Researcher: The target is the bacterial ribosomal silencing factor RsfS: MDSRQATFAAANAAEAKKSLSTVVLDVRQVTLIADYFVIAGGDSTNQVRAIVDSVDEALSKLGYRQRSIEGKADGRWVLLDYGDIIVHVLHEKERNFYKLEQFWNNGLIVPKVEWERSE

The starting nanobody is: EVQLVESGGGLVQPGRSLTLSCAASGFTISNNGMGWYRQAPGKQRELVAAIFGNPTNYADSVKGRFTISRDNAKNSIYLQMNSLRPEDTALYYCAASNMRSPDVYWGQGTQVTVSS

Co-folded model of the target and the binder:
Amino acid sequence: MDSRQATFAAANAAEAKKSLSTVVLDVRQVTLIADYFVIAGGDSTNQVRAIVDSVDEALSKLGYRQRSIEGKADGRWVLLDYGDIIVHVLHEKERNFYKLEQFWNNGLIVPKVEWERSE
Amino acid sequence: EVQLVESGGGLVQPGRSLTLSCAASGFTISNNGMGWYRQAPGKQRELVAAIFGNPTNYADSVKGRFTISRDNAKNSIYLQMNSLRPEDTALYYCAASNMRSPDVYWGQGTQVTVSS
């Protein structure tokens, strides 16, 4: 499975659970640690966990196996590591505090039109 | 043991410059996101500048005045602060993220006070 298309599936899975602001970053030219980051957000710890479950279900169906999942019990900042794809799901408070898409450079953002399902 | 040590803060007059330094130990900064946050009294900590790989990013309030840089050989980042204003008065924190854990490592901070 192409990591770009799998990343798009993860982003759409977060949108299906009404992620507050889903961002895809293409980091292939910036770092060796991964190809793509996905940043999603929820307004409650329950929504964060629901987004996490939706993303993992979508990537599991595409043959992606978690290398690790951290922070799920707290539901404030959950990291799902699939190797080439790293997914961060943050509670709104943590999202606003850290501003990860700015920290990791918002110039790397893949425009939503490129990954968003039209239906 | 991961450690970030800031230095270079102080009391300066408006319009002057300062350079902050952050030395990292216990990890290599080259594949981490690195940055500077600041917290003024009574306010929330805010991102000031970040460097991840070669790209840099800045808060709007400091663009054109502040420059972040990285020296991998010294395992350090720097913040050059020019044209300082009283509004820049804050405790400045160095921050690091390895991107594969939901953590940010923080230094203890270095105080910058801009006053006549």

Modeller: Every structure and binding outcome here comes from computation, with nothing measured.

Researcher: Numbering sequentially along each chain, the first binder replacement is P to W at position 102, in CDR3. What happens?

Modeller: The proline rests against target E70, W77 and L79. The variant ranks lower than the start. Tryptophan keeps W77 but reaches toward target I39, H88, L100 and W104, while binder Y37 and R100 lose hydrogen bonds to the target backbone. Its bulk probably unsettles the fit.

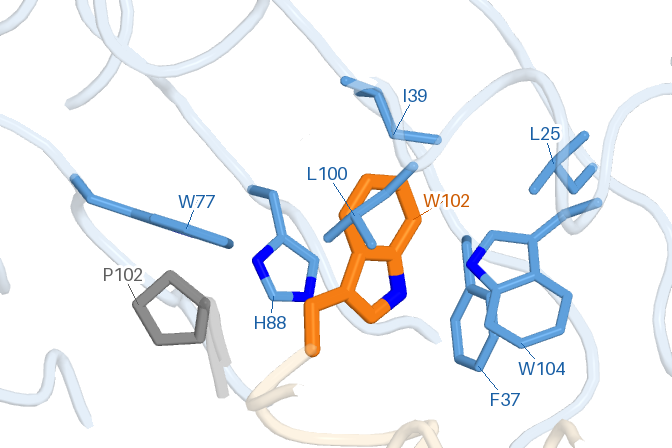
P to W at position 102 near target W77, H88 and W104, with the old binder overlaid on the new pose (old side chain gray, new orange, target blue). The close-ups each come from a single predicted structure, whose polar contacts are dashed; only those that persist from model to model count as bonds in the text.

Researcher: What about P to L at position 102, with S to R at position 101, where serine only grazes the same patch?

Modeller: This is also predicted to bind worse. R101 forms a salt bridge with target E70, but L102 moves toward target F37 and H88, and the pose shifts. Proline's rigidity may help position the loop.

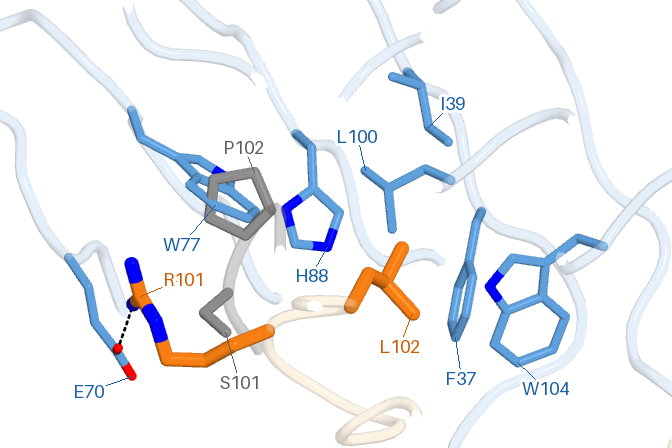
S to R at position 101 and P to L at 102 near target E70 and H88, with the old binder overlaid.

Researcher: In CDR1, G35 lies just within reach of target F103. How does G to F at position 35 fare?

Modeller: It is predicted to be severely damaging, and no reliable pose emerges. There may be no room for a ring.

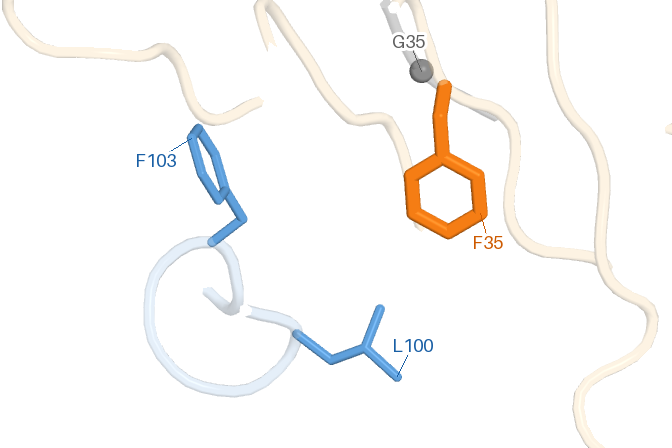
G to F at position 35 near target L100 and F103.

Researcher: And G to D at position 35?

Modeller: That ranks far lower too, again without a dependable pose. With such different side chains both disfavored, glycine's smallness probably matters.

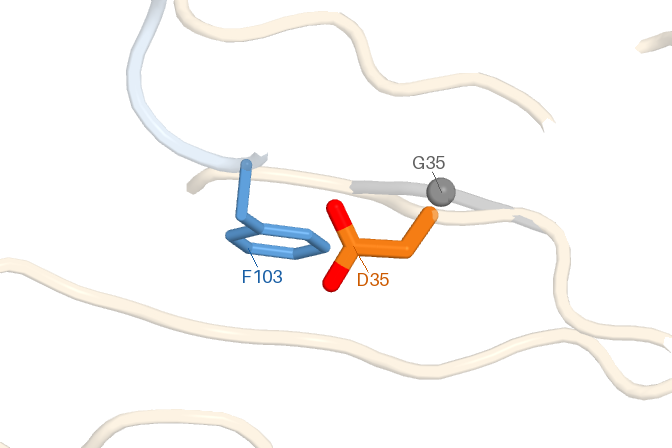
G to D at position 35 near target F103, overlaid on the earlier pose.

Researcher: Next is S to P at position 97, where the CDR3 serine contacts target F103.

Modeller: This is predicted to improve binding and becomes the template for further replacements. Proline touches target L100 as well as F103, and binder T56 engages target Q102 through W104. A compact nonpolar ring plausibly suits this hydrophobic patch and steadies the loop.

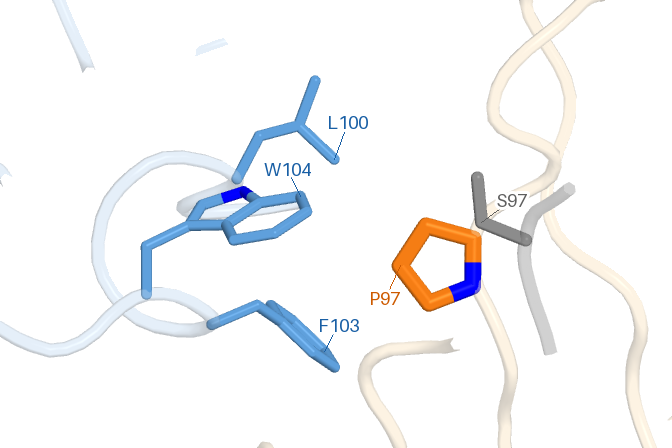
S to P at position 97 near target L100, F103 and W104.

Researcher: What of S to W at position 101 with V to I at position 104?

Modeller: In the template, S101 hydrogen-bonds to target E70, and V104 lies against target W77 and Y98. The pair ranks lower. Isoleucine keeps valine's partners, while tryptophan merely leans on E70. Losing that hydrogen bond may be the cost, though neither replacement is isolated.

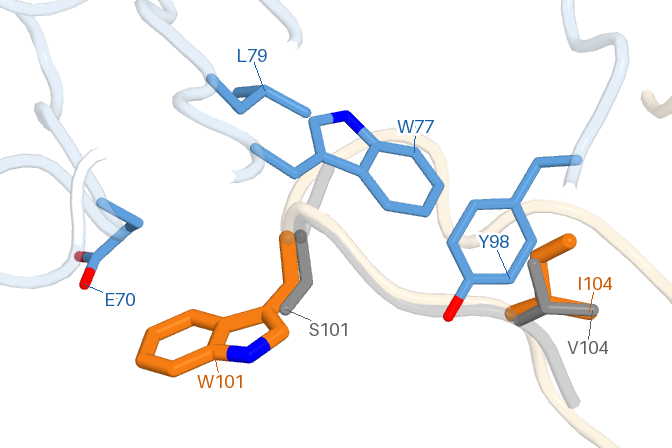
S to W at position 101 and V to I at 104 near target E70, W77 and Y98.

Researcher: Suppose S to R at position 101 comes with D to T at position 103, where aspartate skims target W77.

Modeller: That ranks higher and is the new template. R101 makes a salt bridge with target E70, while T103 stays peripheral. Charge pairing is a plausible reason, although removing the aspartate could contribute.

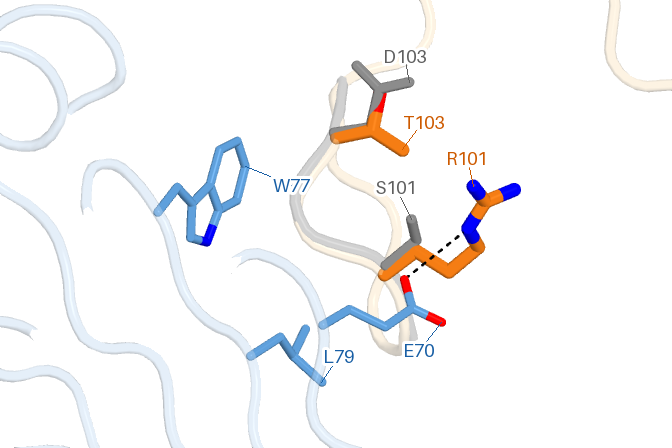
S to R at position 101 and D to T at 103 near target E70 and W77.

Researcher: How about F to V at position 52, in CDR2, with P to I at position 102?

Modeller: F52 contacts target V30 and W104, and P102 still sits on target E70, W77 and L79. The variant is predicted to bind much worse. Valine loses V30. Isoleucine keeps proline's partners and adds a backbone hydrogen bond to E70, but binder M99 and R100 stop packing against target I33. CDR3 may be seated differently, though either replacement could be responsible.

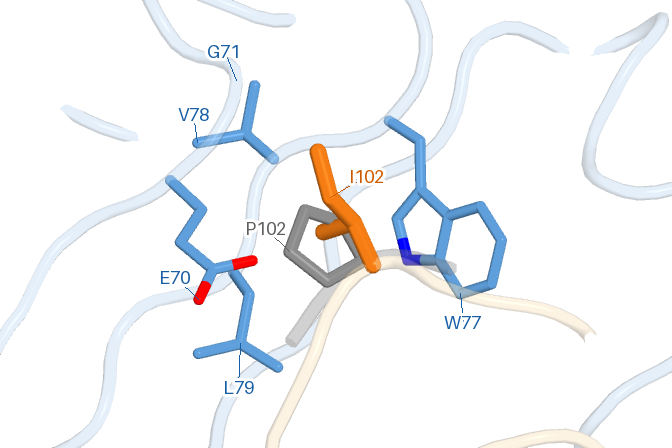
P to I at position 102 near target E70, W77 and L79.

Researcher: Binder T56 hydrogen-bonds to the backbone of target Q102 and touches F103, W104 and N105. What does T to I at position 56 do?

Modeller: It is predicted to impair binding. Isoleucine lacks the hydroxyl and finds no lasting contact. However, binder N57 takes over the bond to Q102, so the contacts may not fully explain the drop.

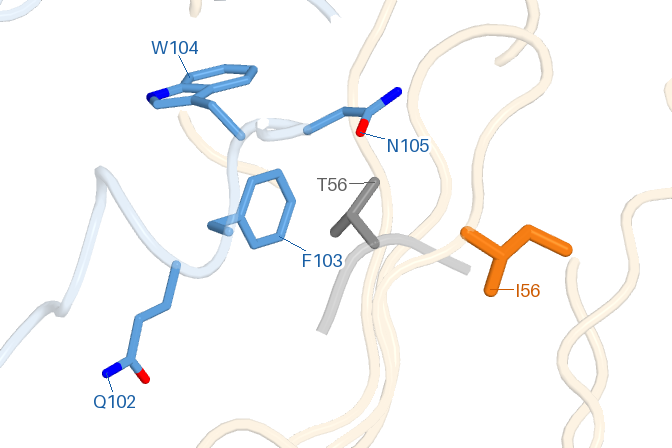
T to I at position 56 near target Q102 through N105.

Researcher: Now take G to Y at position 35, P to R at 97, T to V at 103 and V to I at 104.

Modeller: The old residues lie by target L100, F103, W77 and Y98. This combination ranks far lower. R97 leaves F103 and hydrogen-bonds to target H88, Y35 makes little contact, and positions 103 and 104 keep their neighbors. Earlier variants cast suspicion on position 35, though it is not isolated here.

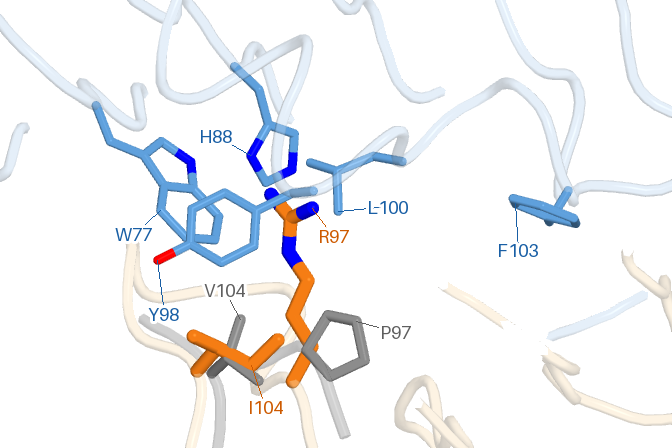
P to R at position 97 and V to I at 104 near target W77, H88 and Y98.

Researcher: And P to S at position 55, where the CDR2 proline has no stable target partner?

Modeller: It is predicted to be tolerated, ranking about level, so the template stays. Serine hydrogen-bonds to target N105, but binder T56 loses its hold on target Q102, F103 and W104. Gains and losses may cancel.

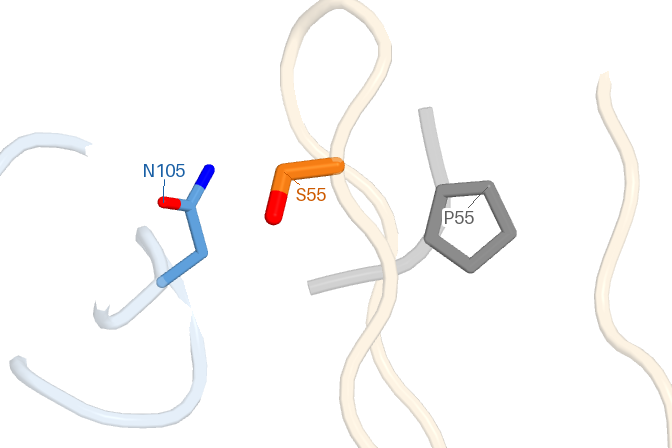
P to S at position 55 near target N105, with the old binder overlaid.

Researcher: What about N to F at position 32, A to Y at 50, T to F at 56 and R to N at 100?

Modeller: N32 has no lasting partner, while A50 and T56 both meet target F103. R100 forms a salt bridge with target D81 and hydrogen-bonds to the backbone of target I33 and G83. The variant ranks far lower. Y50 reaches target F103 and W104, but neither phenylalanine settles against the target, and N100 only brushes it. Asparagine, shorter and uncharged, probably cannot stand in for arginine, though the other replacements may share the cost.

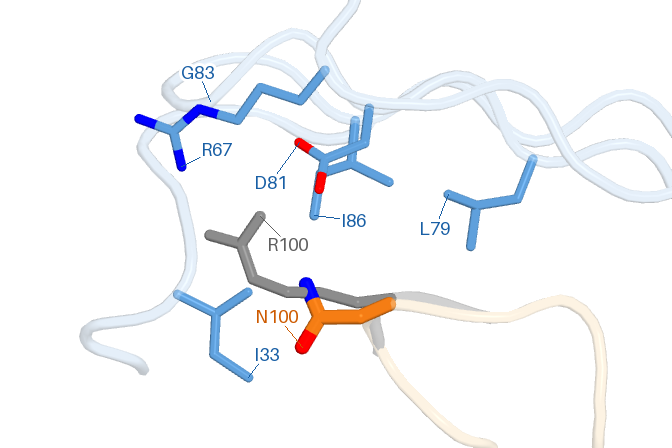
R to N at position 100 near target I33, D81 and G83.

Researcher: What follows from F to G at position 52 with V to I at position 104?

Modeller: F52 meets target V30 and W104, and V104 meets target W77 and Y98. The rank is essentially unchanged, and the template is kept. G52 forms a backbone-to-backbone hydrogen bond with target F103, perhaps offsetting the missing ring, while I104 preserves valine's contacts.

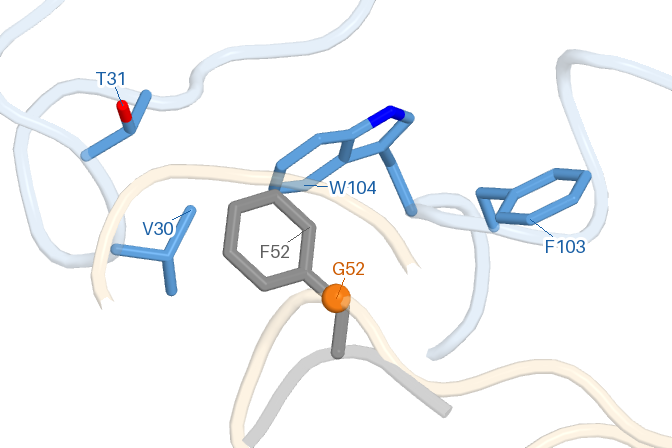
F to G at position 52 near target V30, F103 and W104.

Researcher: Consider G to R at position 35, T to Y at 56, N to W at 98 and R to Y at 100.

Modeller: G35 and T56 lie by target F103, N98 has no consistent contact, and R100 pairs with target D81. This set is predicted to be severely damaging, and the binder cannot be placed reliably. Crowding at position 35 and the loss of arginine's charge are both plausible causes.

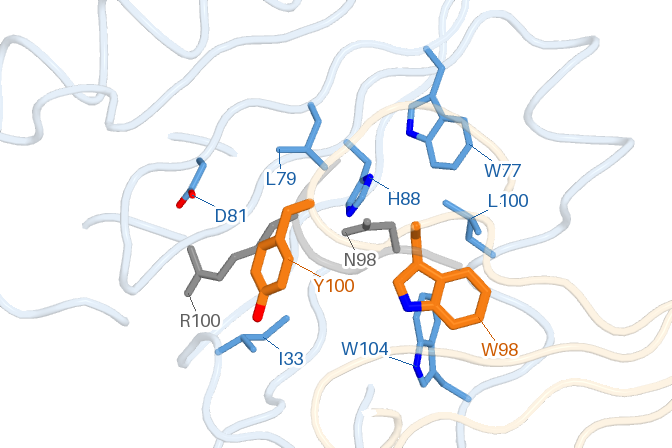
N to W at position 98 and R to Y at 100 near target I33, W77, D81 and H88.

Researcher: And P to S at position 55, T to D at 56, N to Y at 57 and T to W at 103?

Modeller: P55 lacks a steady partner, T56 and N57 meet target Q102, and T103 grazes target W77. The combination is predicted to be advantageous and becomes the template. S55 touches target N105, Y57 rests on Q102, D56 disengages and W103 stays peripheral. Elsewhere, binder N31 gains a hydrogen bond to the backbone of target L32, and F52 reaches target V27. The loops may sit better together, but no single replacement can take the credit.

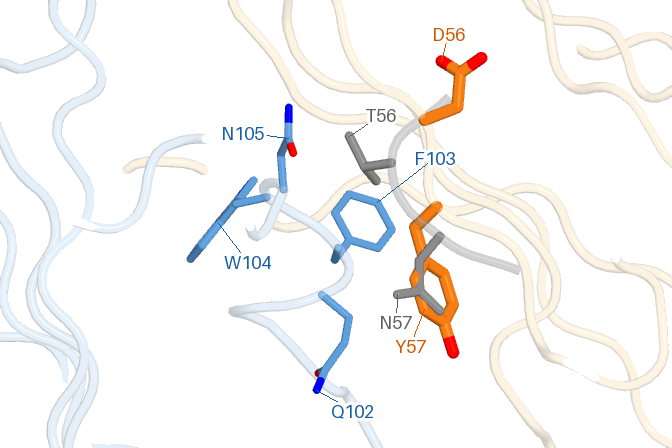
T to D at position 56 and N to Y at 57 near target Q102 through N105.

Researcher: Binder P97 now lies against target F103 and W104. How does P to Y at position 97 fare?

Modeller: It is predicted to bind worse. Tyrosine contacts target L100 and F103, but binder framework residues Y37 and L47 lose their packing against F103. The larger ring may wedge the framework away.

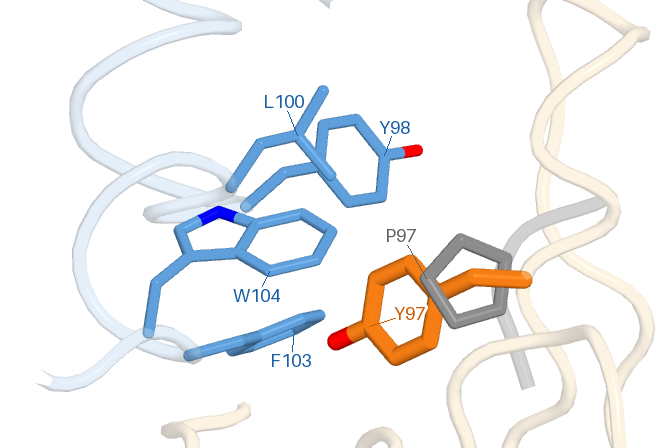
P to Y at position 97 near target L100, F103 and W104.

Researcher: What of N to S at position 31, S to T at 55, Y to F at 57 and V to A at 104?

Modeller: N31 hydrogen-bonds to target T31 and L32, S55 touches target N105, Y57 meets target Q102, and V104 rests on target W77 and Y98. The variant ranks lower. T55 hydrogen-bonds to N105 and F57 keeps Q102, but S31 loses L32 and A104 hardly reaches the two aromatic rings. Those shortened side chains are the likelier causes.

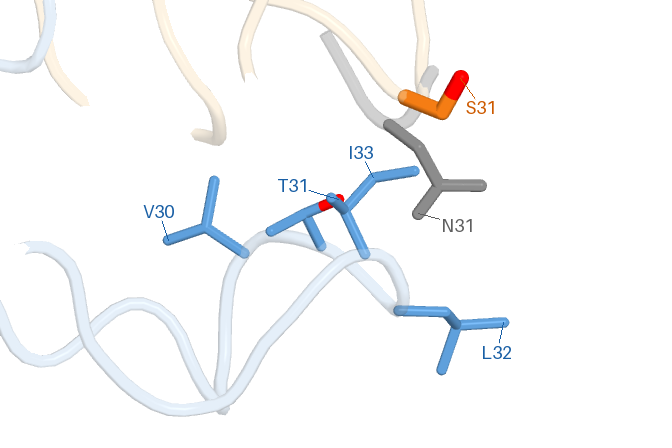
N to S at position 31 near target V30 through I33.

Researcher: And R to M at position 100 alone?

Modeller: Arginine still engages target I33, D81 and G83. The replacement is predicted to impair binding. Methionine keeps the nonpolar contact with I33 but loses the salt bridge and both hydrogen bonds, suggesting that this site favors arginine's charged tip as well as its length.

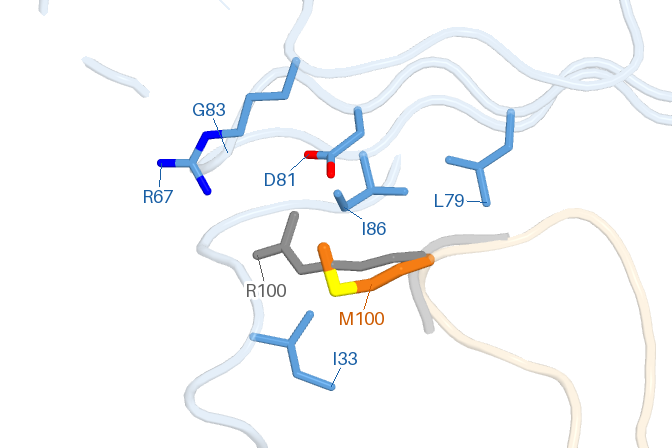
R to M at position 100 near target I33, D81 and G83.

Researcher: How about G to W at position 53 with M to F at position 99?

Modeller: G53 skims target V30, and M99 lies against target I33 and F37. The pair ranks far lower. W53 presses on V30 and F99 adds target W104, yet binder N31 loses its hydrogen bonds to target T31 and L32. The added bulk may displace CDR1.

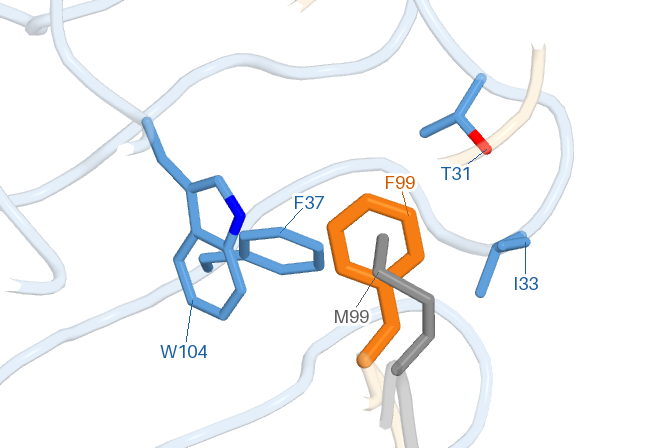
M to F at position 99 near target T31, I33, F37 and W104.

Researcher: Which design ranks highest overall?

Modeller: It carries S55, D56, Y57, P97, R101 and W103, and is predicted to bind far better than the start, with a confidently modelled interface. Its sequence is: EVQLVESGGGLVQPGRSLTLSCAASGFTISNNGMGWYRQAPGKQRELVAAIFGNSDYYADSVKGRFTISRDNAKNSIYLQMNSLRPEDTALYYCAAPNMRRPWVYWGQGTQVTVSS

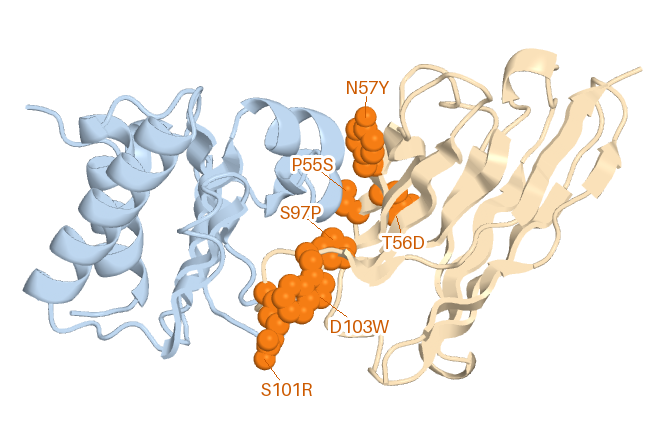
The whole final complex, with the target pale blue, the binder pale orange and the side chains that differ from the start as orange spheres.

Researcher: What does this target want from a binder?

Modeller: The predictions favor arginines at binder positions 100 and 101, facing target D81 and E70. Around them, modest nonpolar side chains cover hydrophobic target surface: P97 on F103 and W104, M99 on I33 and F37, and P102 and V104 on W77. Binder Y37, L47 and A50 also surround target F103, while N31 hydrogen-bonds to the target loop at T31 and L32. Binder F52 packs broadly, although glycine is tolerated there in one pairing. S55, D56, Y57 and W103 are favored as a group.

The predictions argue against adding a side chain at position 35, putting larger residues in place of the prolines at 97 and 102, or removing the charge at 100. Extra bulk at 53 and 99 together is also disfavored, even though it adds local contacts.